Engineer: An arginine stands on a helix of our target, a HicA family toxin of a type II toxin-antitoxin system from Chloroflexota.

The target sequence is: MSRLPLCSSAEIVRALQRAGFRKAHSSGSHQTMEKQIGGRTITTVVPLGKREVPRGTLRGILRLAEMSQVEFRKHLRS

The starting nanobody is: QVQLQESGGGLVQAGGSLRLSCAASGSTSRIEMMGWYRQAPGKQREFVAISFLDVQLPAGSVKGRFTISRDNAKNTVYLQMNSLEPEDTAVYYCNVFLGDGQYWGQGTQVTVSA

The two are predicted to dock like this:
Amino acid sequence: MSRLPLCSSAEIVRALQRAGFRKAHSSGSHQTMEKQIGGRTITTVVPLGKREVPRGTLRGILRLAEMSQVEFRKHLRS
Amino acid sequence: QVQLQESGGGLVQAGGSLRLSCAASGSTSRIEMMGWYRQAPGKQREFVAISFLDVQLPAGSVKGRFTISRDNAKNTVYLQMNSLEPEDTAVYYCNVFLGDGQYWGQGTQVTVSA
């Protein structure tokens, strides 16, 4: 029910790793993250170096990760 | 309201190429994510490629054969499909995210004959 939290780039990457994503290709500005589910690969991208990632951007990251806000919040806390 | 116009599908022999286009209209804002999904008969809809944060992300199964590109001035995304295989046969759907909304095209058929 609540809005997505304001998160840093590092917090988002860590939450995705706890959800089973692995770092893949990276540039100076972006980190690609990948997770295998069955016979397919889920891919998302996180902007790097941000102390506060915009909520719209985070929403996009989670949509590509096929991750709900509830699941994401769990991984922020653990 | 966002309207999506897809083009470029059709019938092609294996090894051939097609270029899909999807133009989004009805929005003055930059669209955050634009991309392509596909669905073959009897299968689940499958990620093909997306353009997000100016990063182009093809699915592993099509990497090296498919290239996604984007013209932000026209809110248009393109999918260049090379070295097509019969397994690429599917309905290809344009997908756009703007704010909290998700929009899908009606789909364009791509058929690759052996």
């Amino acid at each position: 029910m609540s809005r997505l939290p304001l998160c840093s780039s590092a917090e988002i990457v860590r939450a995705l790793q706890r959800a089973g994503f692995r770092k893949a290709h990276s540039s100076g500005s972006h980190q690609t993250m990948e997770k295998q589910i069955g016979g397919r690969t889920i891919t998302t991208v996180v902007p790097l170096g941000k102390r506060e990632v915009p909520r719209g951007t985070l929403r996009g990251i989670l949509r590509l990760a096929e991750m709900s806000q509830v699941e994401f919040r769990k991984h922020l806390r653990s | 309201q966002v309207q999506l116009q897809e083009s470029g599908g059709g019938l092609v022999q294996a090894g051939g190429s097609l270029r899909l286009s999807c133009a989004a209209s009805g929005s003055t804002s930059r669209i955050e994510m634009m991309g392509w999904y596909r669905q073959a008969p009897g299968k689940q809809r499958e990620f093909v490629a997306i353009s997000f944060l100016d990063v182009q992300l093809p699915a592993g199964s099509v990497k090296g054969r498919f290239t996604i590109s984007r013209d932000n001035a026209k809110n248009t995304v393109y999918l260049q499909m090379n070295s097509l295989e019969p397994e690429d046969t599917a309905v290809y759907y344009c997908n756009v995210f703007l704010g909290d909304g998700q929009y899908w095209g009606q789909g364009t058929q791509v058929t690759v004959s052996a």

What surrounds that arginine?

Analyst: Target R63 lies on a helical face with G56, T57, R59, G60, I61 and L64, beside strands bearing H30, T43, V45 and P47. The binder's CDR2 spans helix and strands, while CDR3 meets the arginines. Numbering is sequential along each chain. All structures and binding outcomes here are computed, not measured.

Engineer: What does I50→T/F52→Y/D100→S do to the binder?

Analyst: Predicted binding is about unchanged, so the start remains our template. The pose shifts: binder F52 lay against target V45, T57, G60, I61 and L64, whereas tyrosine meets H30, P47 and T57. Binder T50 still touches target L64, and S100 gives up the salt bridge to R59. New contacts, including binder F47 against target L64, may compensate.

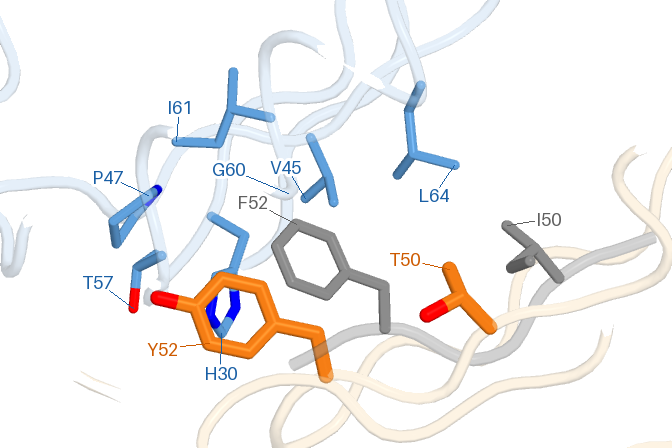
F52→Y/I50→T near target H30, T57 and L64, with old side chains gray, new ones orange and target residues blue. In every panel, a dashed line is a polar contact in that particular model; the discussion ignores those that don't recur across predictions.

Engineer: And R30→P/Q56→G?

Analyst: This variant is a better predicted binder and becomes the template. Neither position holds a steady target contact, before or after. Elsewhere, binder E32 reaches target G56, and F52 leaves target V45. Proline restricts the backbone and glycine permits unusual turns, so the benefit may lie in the shape of CDR1 or CDR2.

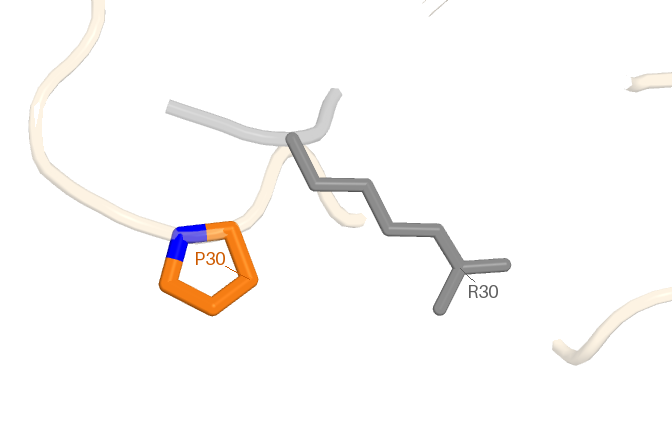
R30→P, with no target residue near enough to draw.

Engineer: What about F52→N/D100→E?

Analyst: It comes out far behind in the prediction, with no reliable placement on the target. Glutamate preserves the charge that paired binder D100 with target R59, so suspicion falls on replacing the ring that covered target T57, G60, I61 and L64 with a small amide. Neither mutation is isolated, though.

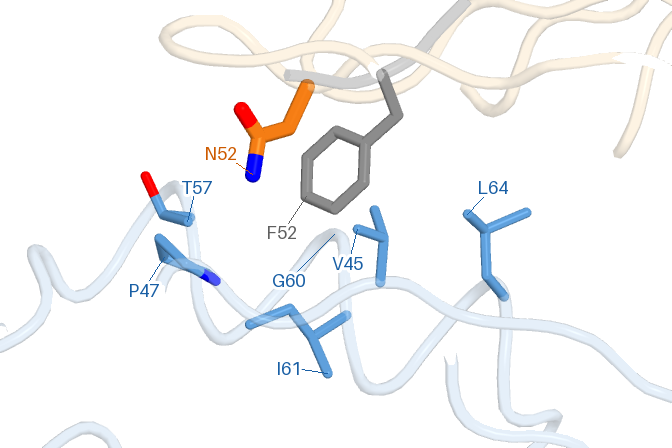
F52→N among target T57, G60, I61 and L64.

Engineer: How does L57→I/D100→N/Q102→D fare?

Analyst: It is predicted to stabilize the complex, and all three mutations carry forward. Binder residue 57 moves from target V45 to T43. In CDR3, N100 loses the salt bridge to target R59, while D102 forms one with R63, which glutamine only grazed. Binder E32 also gains a hydrogen bond to target T57. The negative charge may be better placed by R63, but the credit belongs to the set.

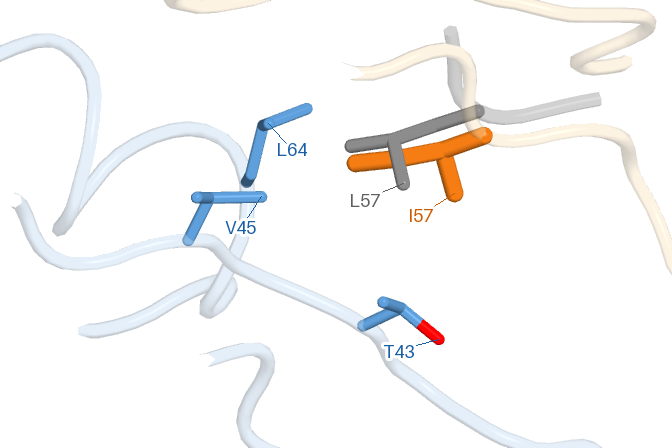
L57→I beside target T43, V45 and L64.

Engineer: What happens with E32→L/M33→L in CDR1?

Analyst: The prediction is about level, and the template stays. Binder residue 32 trades its hydrogen bond with target T57 for packing against target G56. Binder L33 retains methionine's contacts with target R63 and L64 but misses G60. That hydrogen bond seems replaceable.

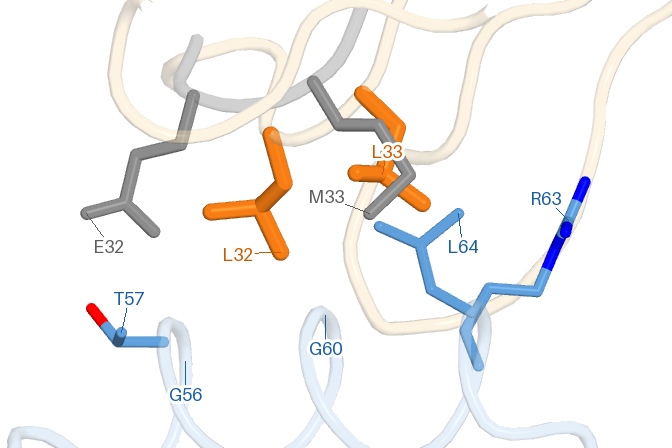
E32→L/M33→L facing target G56, T57, G60, R63 and L64.

Engineer: And M33→L/G99→S?

Analyst: That is a poorer predicted binder. Leucine again misses target G60, serine skims target R59 as glycine did, and binder E32 shifts its packing from target T57 to G56. Perhaps CDR3 needs glycine's flexibility, or leucine at 33 is tolerated only alongside leucine at 32.

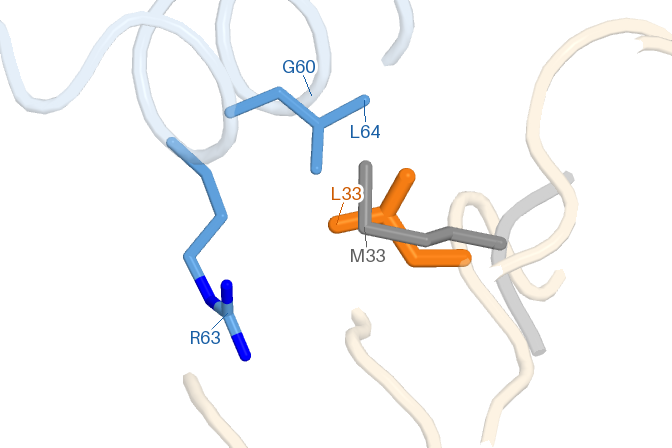
M33→L near target G60, R63 and L64.

Engineer: What of E32→L/M33→L/G101→T?

Analyst: It comes out roughly even in the prediction and is not kept. Binder L32 rests against target T57 without the hydrogen bond, and L33 keeps target G60 and L64 but loses R63. Binder position 101 has no lasting contact either way, while N100 picks up target R59.

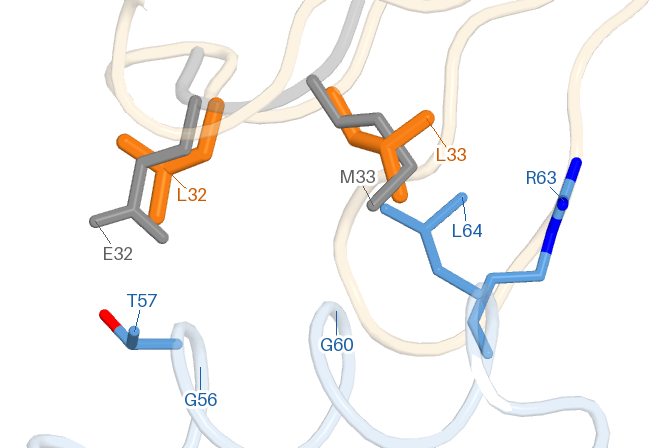
E32→L/M33→L alongside target T57, G60, R63 and L64.

Engineer: How about L53→N/F97→D?

Analyst: The pair is predicted to destabilize the complex severely, leaving no dependable pose. In the template, binder L53 covers target H30, P47 and T57, and F97 lies across target R59, G60 and R63. An acid might seem suited to arginines, but aspartate cannot cover a glycine and the flanking carbon chains as a ring can. Losing either hydrophobic side chain could be responsible.

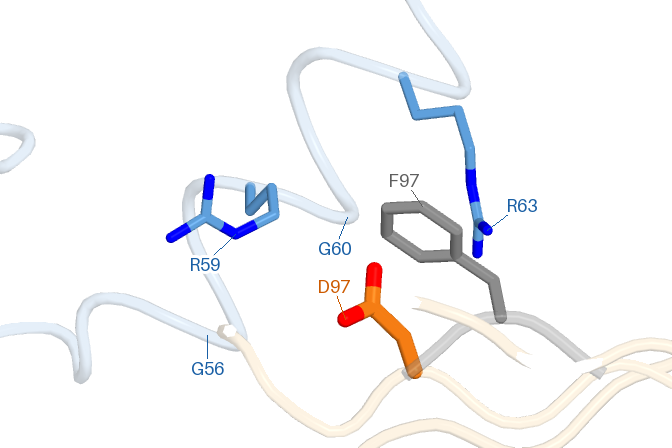
F97→D by target G56, R59, G60 and R63.

Engineer: And N95→W/D102→G?

Analyst: Predicted binding hardly moves, so the template stands. Target R63 loses its salt bridge with binder D102 and its hydrogen bonds with N95 and framework Y37, but gains tryptophan packing. Aromatic rings pair well with arginine, which may offset those losses.

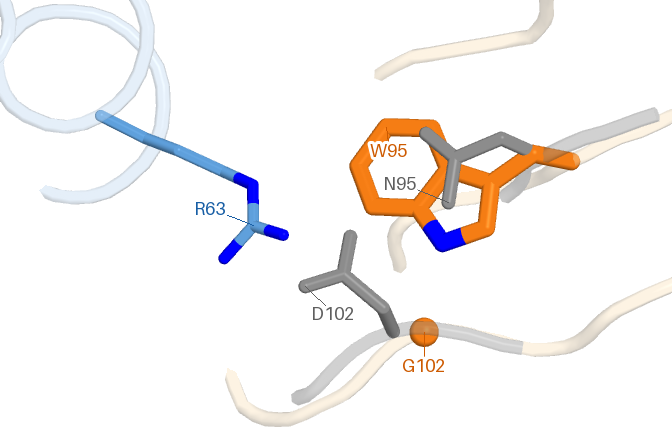
N95→W/D102→G around target R63.

Engineer: What does M33→A/P58→Y give?

Analyst: It comes out ahead in the prediction and is the new template. Alanine gives up methionine's contacts with target G60, R63 and L64, and binder position 58 has no stable contact as proline or tyrosine. Binder E32 moves from target T57 to G56, losing its hydrogen bond. The contacts do not explain this gain.

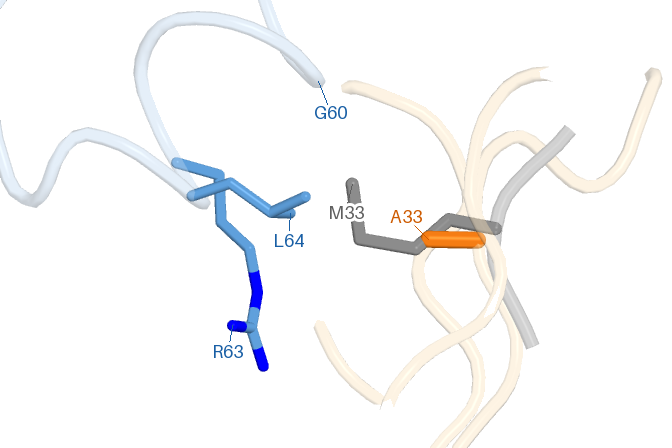
M33→A opposite target G60, R63 and L64.

Engineer: And G99→E/D102→V?

Analyst: This variant falls behind in the prediction. Binder E99 packs against target R59, which glycine only brushed. V102 touches target R63 without a salt bridge, and binder Y37 and N95 lose their hydrogen bonds to it. Binder E32 gains salt bridges to both arginines, apparently not enough. Valine may be a poor substitute for R63's polar partners, or losing glycine 99 may hurt.

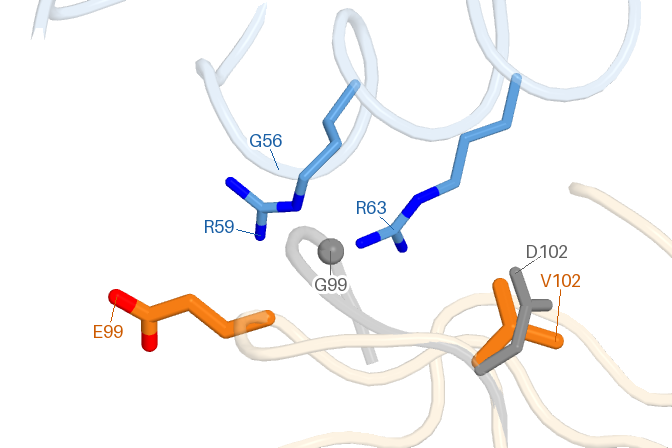
G99→E/D102→V near target G56, R59 and R63.

Engineer: What about G56→Q/I57→L, restoring two starting residues?

Analyst: It is a much poorer predicted binder. Binder residue 56 still has no steady partner, while leucine extends isoleucine's contact with target T43 to T44 and V45. Binder L53 gains a backbone hydrogen bond to target H30, and F52 loses target V45. These contacts hardly explain so large a drop; glycine and isoleucine may support a more suitable CDR2 conformation.

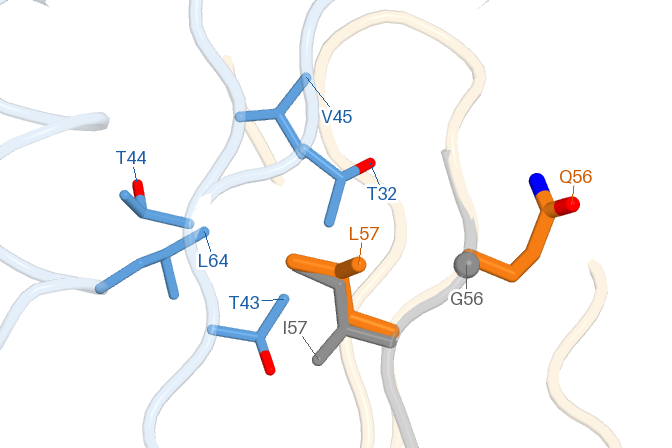
G56→Q/I57→L beside target T43, T44 and V45.

Engineer: How does F52→Y/V55→Y do?

Analyst: It lands far behind in the prediction, without a trustworthy pose. In the template, binder F52 sits among target V45, G60, I61 and L64, and V55 also touches V45. A hydroxyl may suit that nonpolar patch poorly, but tyrosine 52 was tolerated earlier with a shifted pose, so crowding at 55 is also plausible.

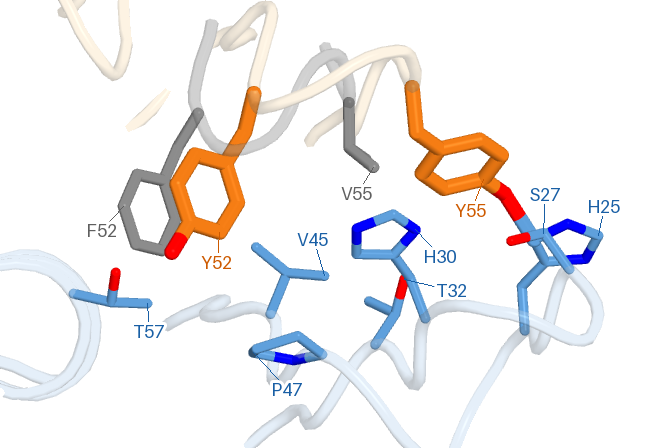
F52→Y/V55→Y near target H30, V45, P47 and T57.

Engineer: And F52→T/V55→L/D102→P?

Analyst: These are predicted to destabilize the complex greatly, and the binder's position becomes uncertain. Threonine is probably too small to replace the ring, leucine adds bulk by target V45, and proline removes the charge paired with target R63. Their effects cannot be separated.

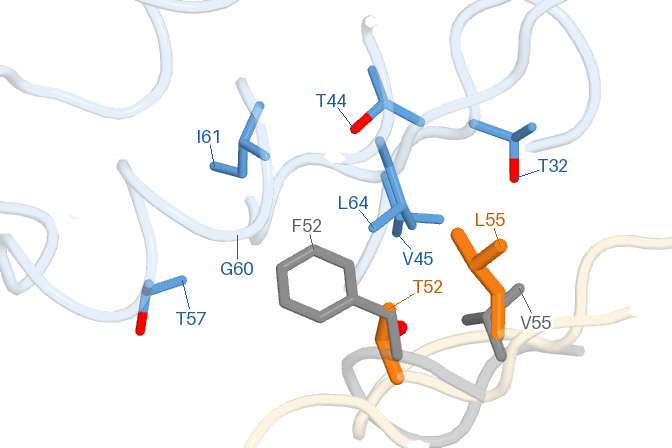
F52→T/V55→L laid onto the template's pose, near target V45, G60, I61 and L64.

Engineer: What comes of I57→P/N95→L?

Analyst: A far poorer predicted binder. Proline contacts target V45 instead of T43, and leucine only grazes target R63, which loses its hydrogen bonds from binder N95 and Y37. Binder L53 slips off target T57 and F97 off target R59, although binder L98 gains a backbone hydrogen bond to R59. A distorted CDR2 and a less satisfied arginine could both contribute.

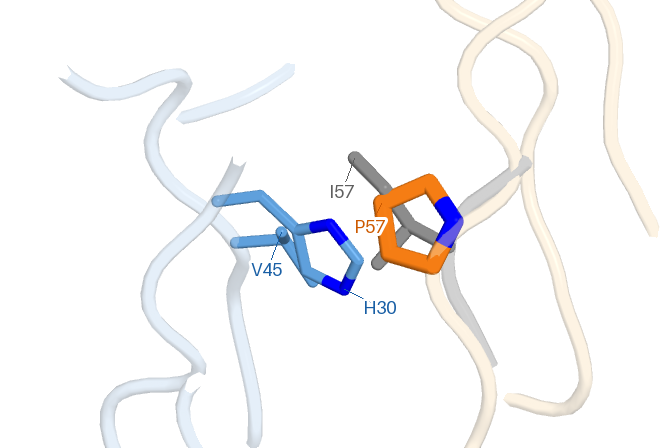
I57→P near target H30 and V45, with the old binder laid onto the new pose.

Engineer: And V55→T/F97→Y?

Analyst: It comes out behind in the prediction. The partners are unchanged: target V45 for binder residue 55, and target R59, G60 and R63 for 97. Each mutation introduces a hydroxyl, which may be costly to shield from water without a hydrogen bond in return.

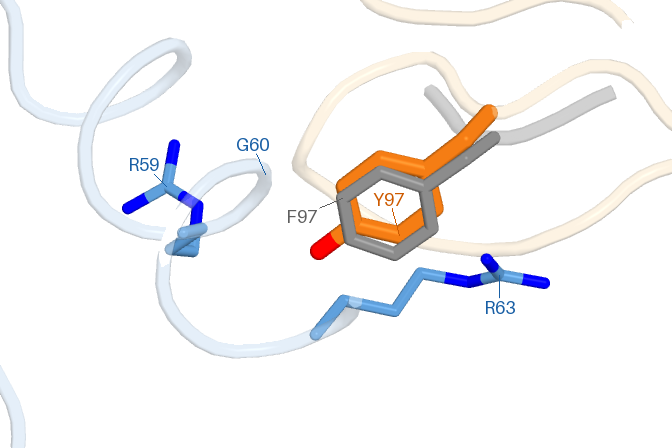
F97→Y against target R59, G60 and R63.

Engineer: Which design is best overall?

Analyst: The one carrying R30→P/M33→A/Q56→G/L57→I/P58→Y/D100→N/Q102→D. It is a far better predicted binder than the start, with a confidently modelled interface.

Its sequence is: QVQLQESGGGLVQAGGSLRLSCAASGSTSPIEAMGWYRQAPGKQREFVAISFLDVGIYAGSVKGRFTISRDNAKNTVYLQMNSLEPEDTAVYYCNVFLGNGDYWGQGTQVTVSA

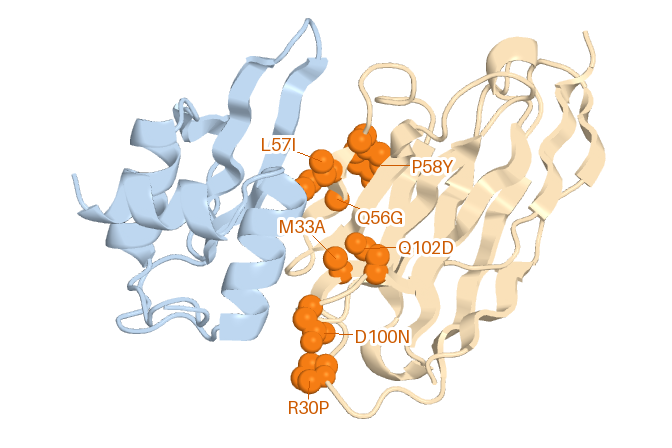
The final complex, target pale blue and binder pale orange, with side chains that differ from the start as orange spheres.

Engineer: So what does this target want from a binder?

Analyst: The predictions favor hydrophobic cover for the helix and strands: binder F52 over target V45, G60, I61 and L64, supported by I50, L53 and a compact V55, with F97 across target R59, G60 and R63. They favor polar partners around R63, namely an acid at binder 102 and hydrogen bonds from N95 and Y37, though tryptophan 95 with glycine 102 does about as well. Binder G56 with I57 is preferred, possibly for loop shape, while positions 32 and 33 are more permissive.

Because the mutations came in groups, individual blame is tentative. Still, the predictions disfavor variants with small polar residues at binder 52, 53 or 97, larger or more polar ones at 55, proline at 57, or a replacement for glycine 99.